Interviewer: The target is a bacterial restriction endonuclease subunit R, possibly just one domain: MYVELARLNLPNFQFKFDDSDGVLKIYDSIRNKFIVLTPEEWVRQNFVRYLNETLCYPKSRTKIEHNLKYGELNKRCDIIIYDKSAKPHIIVECKAYSVKLSQLTVNQLATYNSQLGSKYLCITNGINHYYYVLNPTTNKYDSIKSFINYNDN

The starting binder is a nanobody, numbered sequentially: DVQLVESGGGSVQAGGSLRLSCAASGRLLSDSTMAWFRQAPGKEREFVVAILRSAGYISYADSVKGRFTISVDNAKDTVYLQMNSLKPEDTAVYYCAAIEYDEEDDTLEYYWGLGTQVTVSS

Predicted starting complex, target first:
């Protein structure tokens, strides 16, 4: 099987693919199944690999398309990584490559996500990545340049 | 309702080339996959190639990689299959499919053409 896929602004990772159903599917090692490959899923799968393999965050605390309930809030997160206390540590919102991200738009999404209480947030379309850390004084996200390696936390 | 019409089939000697077309009519979503399958006599239908139209993601079967090229004209809802270096083993009815993915239900809906015959002689 030979595939031609979009190049993202992330390291190259190796994936397993399946096309027997006439659509391209990608193996998701967090959910342990083949998933239909959409432009957004391509971004999600690459970013999970970046978090787990490049930044060394543990797979055992990583969830994909997971419902986060917090009081009356019920939100499905594209990627969530929990800390040792089972609290949200990283949340990532993934968009397809073709979705244009402006600073104004990403700031609005960051404000919307602040109520989930995750220490770190990333909003990404696979080309541009916007990183945030929660300010405990204001309860708002402040822009940062990148996430740190898990071993430096 | 989506209808698919294949054209461009025919007979050719080994080593030759053919170009298949598949035109879709009706309400086909812009993010659909267009695919080619083939079925030789007495065999099961097998995957040949697919393209996710919205992103240009392509997957080829091993047996055709490097010899077949898929392309799309999204303005005409038409997909093309350029078949080069044809072999007798490529002899089959070639079917076009349009495949729509419902992300909420995680289901696939298929629309099939009637097929076009490709015959490759030695």
């Amino acid at each position: 099987m030979y595939v031609e896929l979009a190049r993202l602004n992330l390291p190259n990772f190796q994936f397993k693919f399946d096309d027997s159903d006439g659509v391209l599917k990608i193996y998701d090692s967090i959910r342990n199944k083949f998933i239909v490959l959409t432009p957004e899923e391509w971004v999600r799968q690459n970013f999970v690999r970046y978090l787990n393999e490049t930044l060394c965050y543990p797979k055992s605390r990583t969830k994909i398309e997971h419902n986060l309930k917090y009081g009356e809030l019920n939100k499905r997160c594209d990627i969530i990584i929990y800390d040792k206390s089972a609290k949200p540590h990283i949340i990532v919102e993934c968009k397809a490559y073709s979705v244009k991200l402006s600073q104004l738009t990403v700031n609005q999404l960051a404000t919307y996500n602040s109520q989930l209480g995750s220490k770190y947030l990333c909003i990404t379309n696979g080309i541009n990545h916007y990183y945030y850390v929660l300010n405990p004084t204001t309860n708002k996200y402040d822009s940062i340049k990148s996430f740190i390696n898990y071993n430096d936390n | 309702d989506v209808q698919l019409v294949e054209s461009g089939g025919g007979s050719v000697q080994a080593g030759g080339s053919l170009r298949l077309s598949c035109a879709a009519s009706g309400r086909l979503l812009s993010d659909s996959t267009m695919a080619w399958f083939r079925q030789a006599p007495g065999k099961e239908r097998e995957f040949v190639v697919a393209i996710l139209r919205s992103a240009g993601y392509i997957s080829y079967a091993d047996s055709v990689k490097g010899r077949f090229t898929i392309s799309v004209d999204n303005a005409k809802d038409t997909v093309y299959l350029q078949m080069n270096s044809l072999k007798p083993e490529d002899t089959a009815v070639y079917y076009c499919a349009a495949i729509e993915y419902d992300e909420e239900d995680d289901t696939l809906e298929y629309y099939w053409g009637l097929g076009t015959q490709v015959t490759v002689s030695s």

Where do they meet?

Designer: At the target's opening stretch, Met1 to Ala6, its Asp19 to Leu24 loop, and a patch around Leu37, Pro39 and Trp42. Every structure and outcome here comes from computation, with no assay behind it.

Interviewer: First, tyrosine in place of the binder's Ser59, which hydrogen-bonds to target Asp19. Does predicted binding strengthen or weaken?

Designer: It weakens sharply. The ring reaches target Val3 and Leu24, but the Asp19 bond goes and binder Tyr57 leaves target Ala6 and Trp42. The bulk probably displaces neighbours.

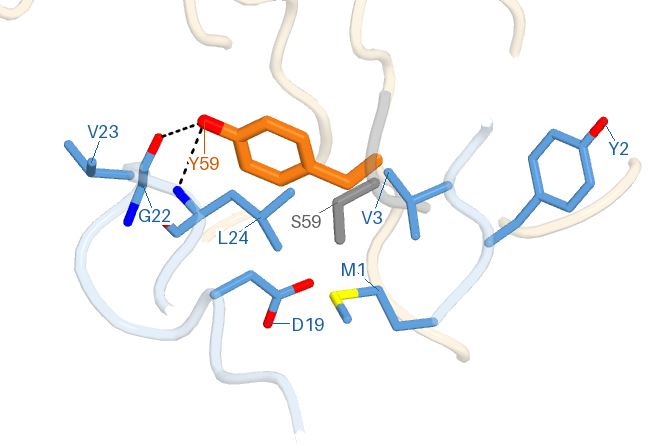
Tyrosine in place of Ser59 near target Asp19 and Leu24, with the old side chain gray, the new orange and target residues blue. Dashes in these pictures mark polar contacts in a single prediction; some don't hold up in repeat predictions, and the text doesn't count them.

Interviewer: Histidine in place of Tyr110, which rests on target Asp21 and bonds to its backbone, makes a better binder. Agree?

Designer: Disagree; it is predicted to bind far worse. No reliable pose emerges to show why.

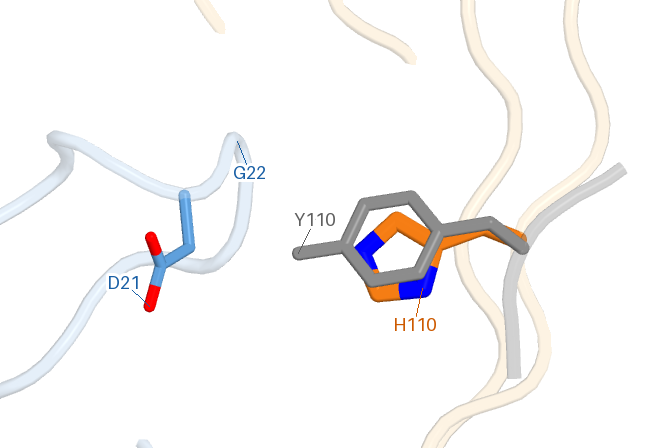
Histidine in place of Tyr110, beside target Asp21 and Gly22.

Interviewer: Now that histidine again, with threonine in place of Gly56, which grazes target Glu4, and valine in place of Ile99, which lies against target Gly22 and Val23. Do they undermine the incumbent, our best so far?

Designer: No, predicted binding improves, and all three carry forward. His110 bonds to Asp21's backbone, Val99 keeps isoleucine's partners, and Thr56 still only grazes Glu4. These contacts don't explain the gain, and no single mutation can take credit.

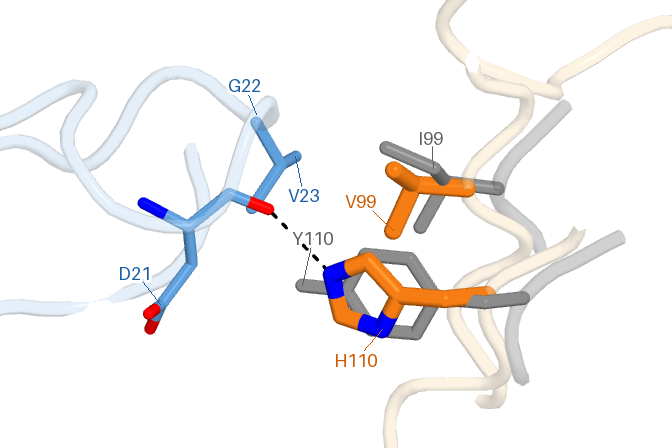
Valine in place of Ile99 and histidine in place of Tyr110, by target Asp21 to Val23.

Interviewer: What about phenylalanine in place of Tyr57, which sits among target Leu5, Ala6, Leu37, Pro39 and Trp42?

Designer: Predicted binding strengthens, making this the incumbent. Phe57 keeps those partners and adds target Tyr97, which also gains a backbone hydrogen bond with binder Ala55. This largely hydrophobic patch probably prefers a ring without a hydroxyl.

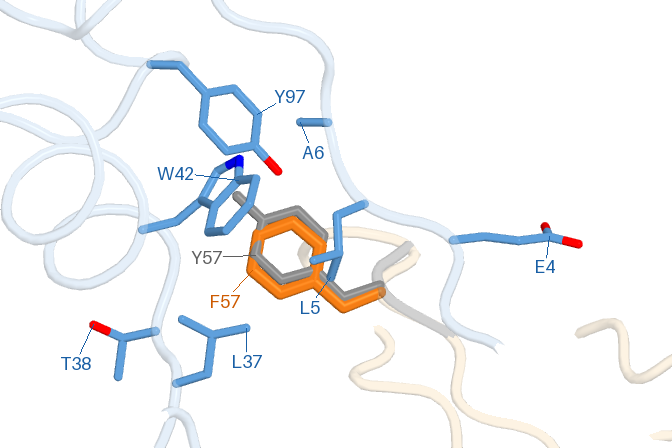
Phenylalanine in place of Tyr57, among target Leu5, Leu37, Trp42 and Tyr97.

Interviewer: On this background, tyrosine in place of Ser59, still bonded to target Asp19, binds better. Agree?

Designer: Disagree; the prediction is again far worse. Tyrosine bonds to the backbone of target Gly22 and Leu24, but the Asp19 and Tyr97 bonds disappear. New contacts apparently cannot repay the disturbance.

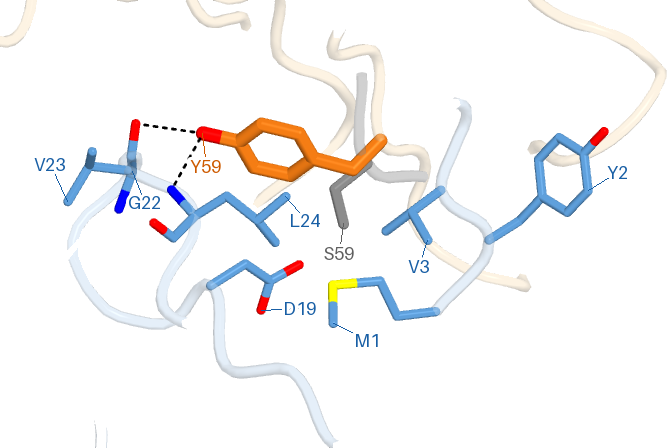
Tyrosine in place of Ser59, near target Asp19, Gly22 and Leu24.

Interviewer: Take aspartate in place of Phe57, from the hydrophobic patch, arginine in place of Ser59, beside target Asp19, and aspartate in place of Glu103, which brushes target Thr38. Do they undermine the incumbent?

Designer: Yes, severely in the prediction, with no dependable pose. Burying charge at 57 is a plausible cause, though it isn't isolated.

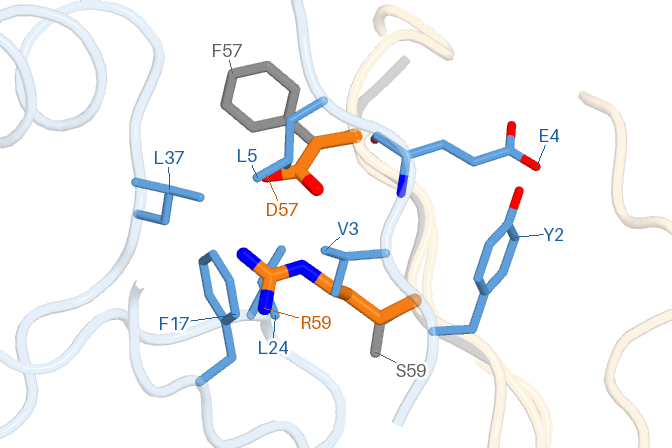
Aspartate in place of Phe57 and arginine in place of Ser59, overlaid on the incumbent's pose near target Leu5, Leu24 and Leu37.

Interviewer: Valine in place of Ala35, which touches target Gly22: stronger or weaker?

Designer: Much weaker, as modelled. Valine still touches Gly22, but binder Phe37 and Phe47 no longer do. The larger side chain probably props the target's loop away.

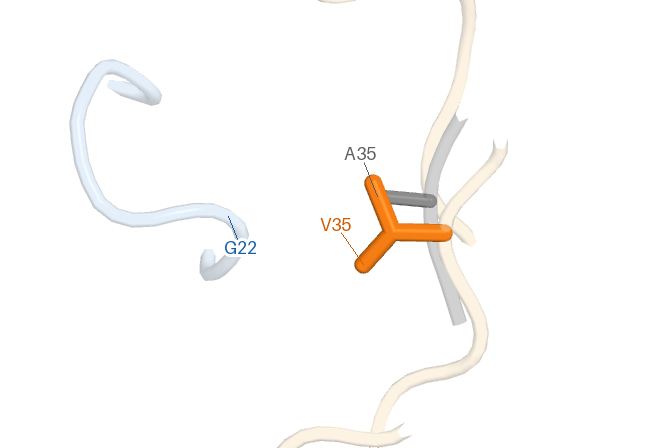
Valine in place of Ala35, beside target Gly22.

Interviewer: Ile58 leans on target Glu4, and their backbones hydrogen-bond. Tryptophan in place of Ile58 is an improvement. Agree?

Designer: Disagree; computed binding is far worse, and the pose is uncertain. Such a large ring may obstruct the backbone pairing.

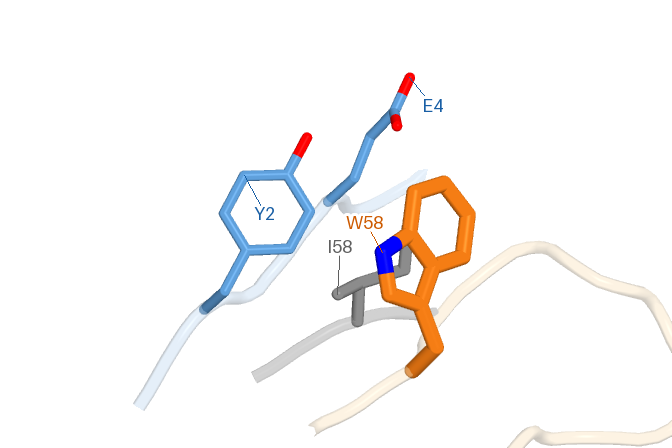
Tryptophan in place of Ile58, near target Tyr2 and Glu4.

Interviewer: Does proline in place of Ala55, which contacts target Pro39 and bonds to Tyr97, undermine the incumbent?

Designer: Yes, predicted binding falls steeply, without a credible pose. Proline restricts the backbone and lacks an amide hydrogen, either of which could disrupt this turn.

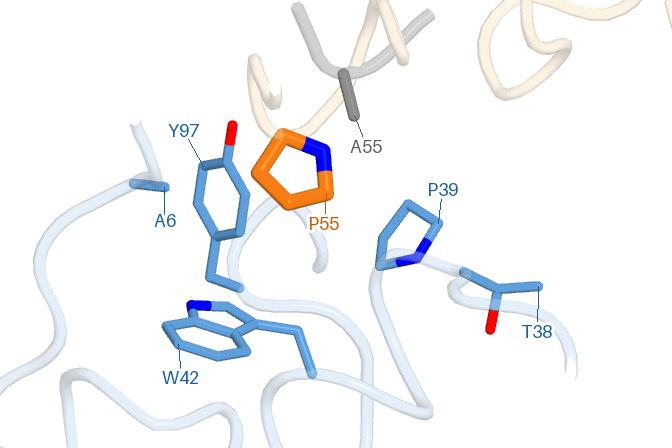
Proline in place of Ala55, near target Pro39 and Tyr97.

Interviewer: And tryptophan in place of Ala55, against those same partners?

Designer: Predicted to weaken binding. Trp55 finds no lasting contact, and binder Phe57 slips off target Ala6 and Tyr97. Alanine's compactness seems to help seat the loop.

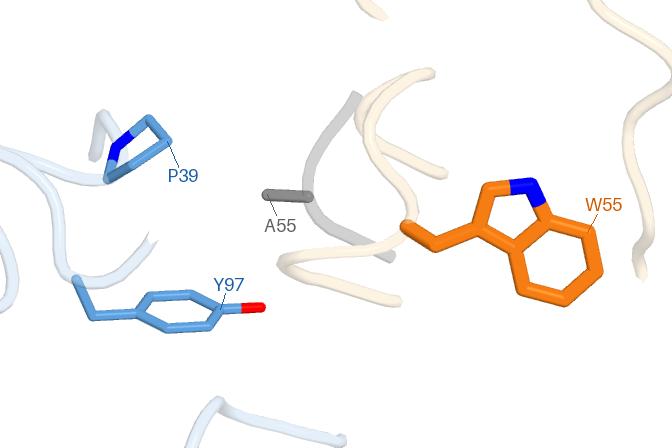
Tryptophan in place of Ala55, near target Pro39 and Tyr97.

Interviewer: Serine in place of Val99, which covers target Gly22 and Val23, beats the incumbent. Agree?

Designer: Disagree; it is expected to bind worse. Serine only skims the loop, and binder His110 loses its bond to target Asp21. A small polar residue probably gives too little hydrophobic support.

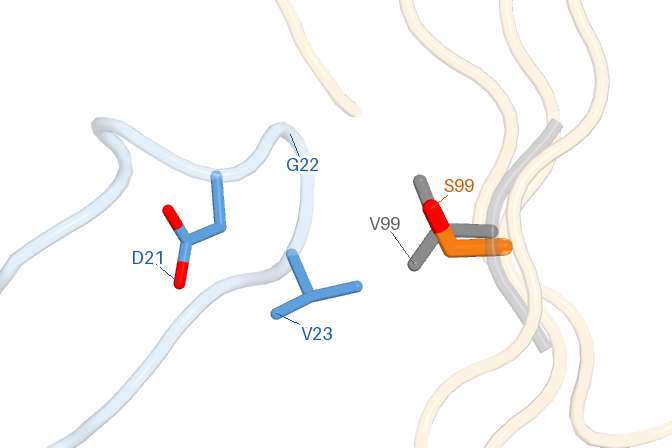
Serine in place of Val99, by target Asp21, Gly22 and Val23.

Interviewer: Does tryptophan in place of Phe57, the ring in the target's hydrophobic patch, undermine the incumbent?

Designer: Yes, predicted binding drops. Tryptophan trades target Ala6 for Thr38, while binder Ala55 loses target Pro39 and Tyr97. The larger ring seems to fit at its neighbours' expense.

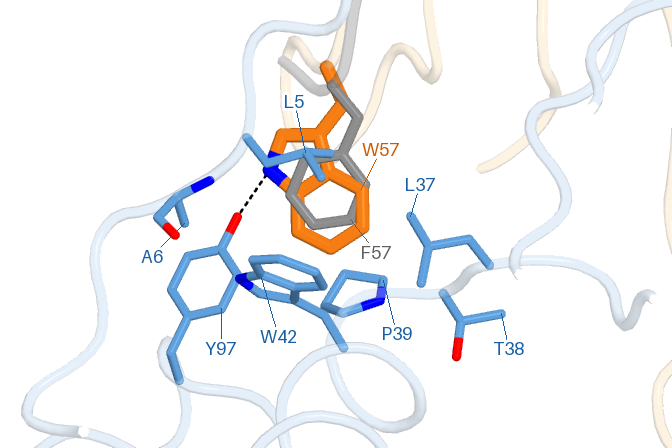
Tryptophan in place of Phe57, among target Leu37, Thr38, Pro39 and Trp42.

Interviewer: Next come isoleucine in place of Thr33, which touches target Val23, plus glutamine in place of Thr56 and valine in place of Ile58, both by target Glu4. Stronger or weaker?

Designer: Far weaker, by prediction. With no trustworthy pose and three mutations together, the cause stays open.

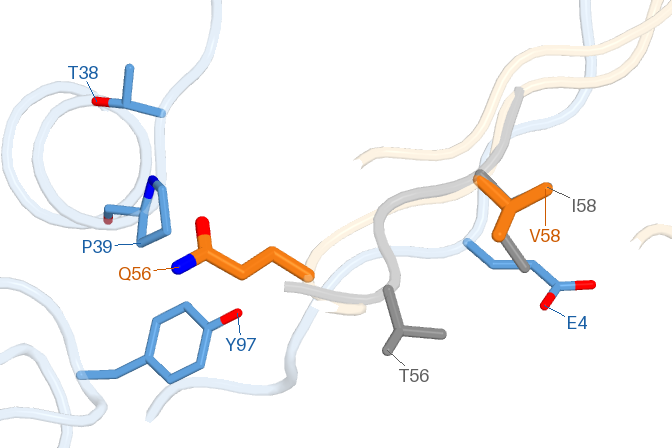
Glutamine in place of Thr56 and valine in place of Ile58, overlaid on the incumbent's pose near target Glu4 and Tyr97.

Interviewer: Leucine in place of Thr33 alone, against target Val23, binds better. Agree?

Designer: Disagree; it is modelled as far worse, with no settled pose. Space beside Val23 may be tight, which would also fit the isoleucine mutant.

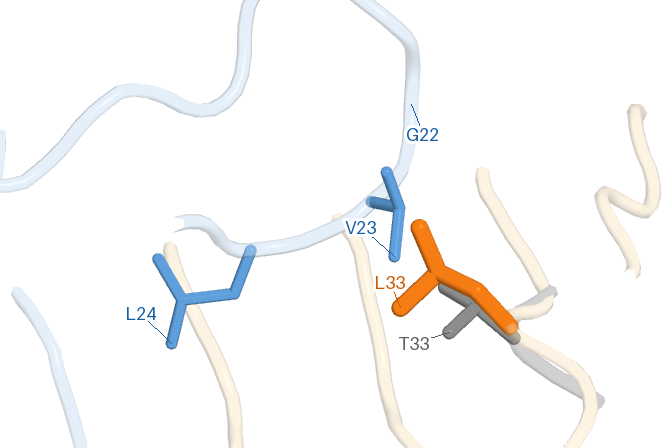
Leucine in place of Thr33, overlaid on the incumbent's pose by target Gly22 to Leu24.

Interviewer: Consider isoleucine in place of Leu52, which grazes target Leu37 and Pro39, threonine in place of Ala55, on Pro39 and Tyr97, and phenylalanine in place of Leu108, on target Val23. Do they undermine the incumbent?

Designer: Yes, heavily, the prediction says, leaving no reliable pose. Crowding at 55 or 108 is possible, but the effects can't be separated.

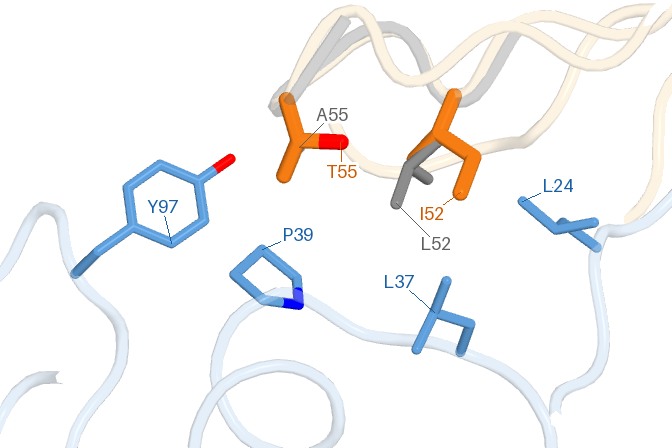
Isoleucine in place of Leu52 and threonine in place of Ala55, overlaid on the incumbent's pose near target Leu37 and Pro39.

Interviewer: How does aspartate in place of Ser59, the partner of target Asp19, fare?

Designer: Predicted binding is much weaker, and the pose is unresolved. Aspartate would likely repel Asp19. With the tyrosine results, that suggests this spot needs something small and neutral.

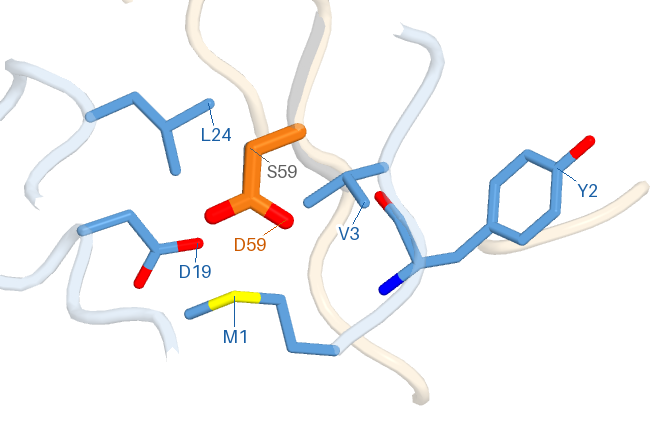
Aspartate in place of Ser59, overlaid on the incumbent's pose near target Asp19.

Interviewer: Proline in place of Ala50, which brushes target Gly22, improves binding when joined by proline in place of Thr56 and valine in place of Ile58, both by target Glu4. Agree?

Designer: Disagree; the computed result is far worse. Val58 keeps the backbone bond and Pro56 reaches target Ala6, but binder Ala55 loses its partners and Ser59 its packing against Asp19. The prolines may reshape CDR2, though neither is tested alone.

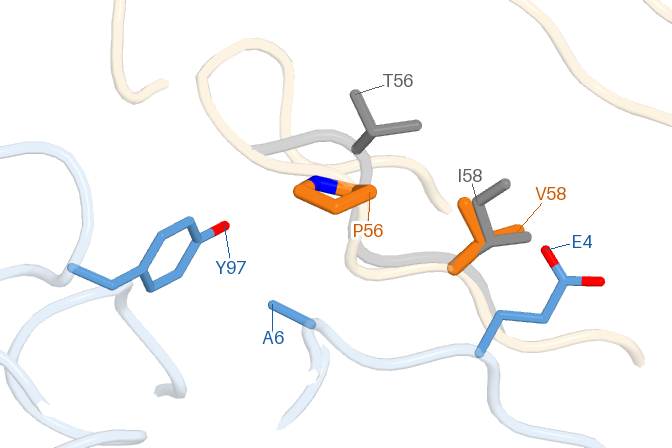
Proline in place of Thr56 and valine in place of Ile58, near target Glu4 and Ala6.

Interviewer: Try aspartate in place of Ala55, on target Pro39 and Tyr97, valine in place of Thr56, near target Glu4, and phenylalanine in place of Leu108, on target Val23. Do they undermine the incumbent?

Designer: Yes, predicted binding falls a long way, with no convincing pose. It fits a preference for alanine at 55 without proving it.

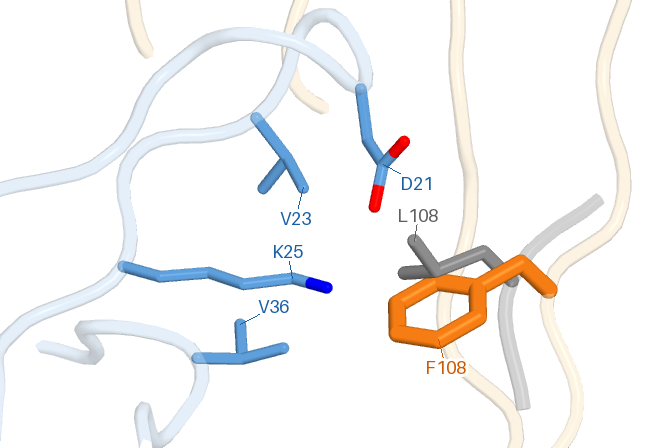
Phenylalanine in place of Leu108, overlaid on the incumbent's pose near target Val23 and Val36.

Interviewer: Which design comes out best?

Designer: The one carrying Thr56, Phe57, Val99 and His110. It is predicted to bind better than the start, with moderate confidence in its interface: DVQLVESGGGSVQAGGSLRLSCAASGRLLSDSTMAWFRQAPGKEREFVVAILRSATFISYADSVKGRFTISVDNAKDTVYLQMNSLKPEDTAVYYCAAVEYDEEDDTLEHYWGLGTQVTVSS

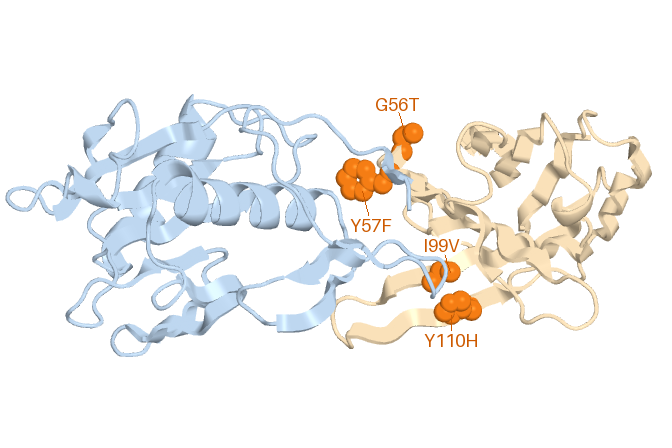
The final complex, target pale blue and binder pale orange, with side chains changed from the start as orange spheres.

Interviewer: So what does this target want?

Designer: The predictions favor a close fit over added bulk. The target's hydrophobic patch prefers phenylalanine at binder position 57 to tyrosine or tryptophan, with a compact Ala55 alongside. Binder Ile58 and Tyr60 pair backbones with target Glu4 and Tyr2, and small, neutral Ser59 bonds to target Asp19.

Around target Gly22 and Val23, they favor small binder residues at 33 and 35 and a hydrophobic one at 99, supported by Phe37, Phe47 and Leu108. Binder His110 bonds to target Asp21, but succeeds only alongside other mutations. Avoid extra bulk at 33, 35, 55, 58 and 59, proline at 55, and negative charge facing Asp19.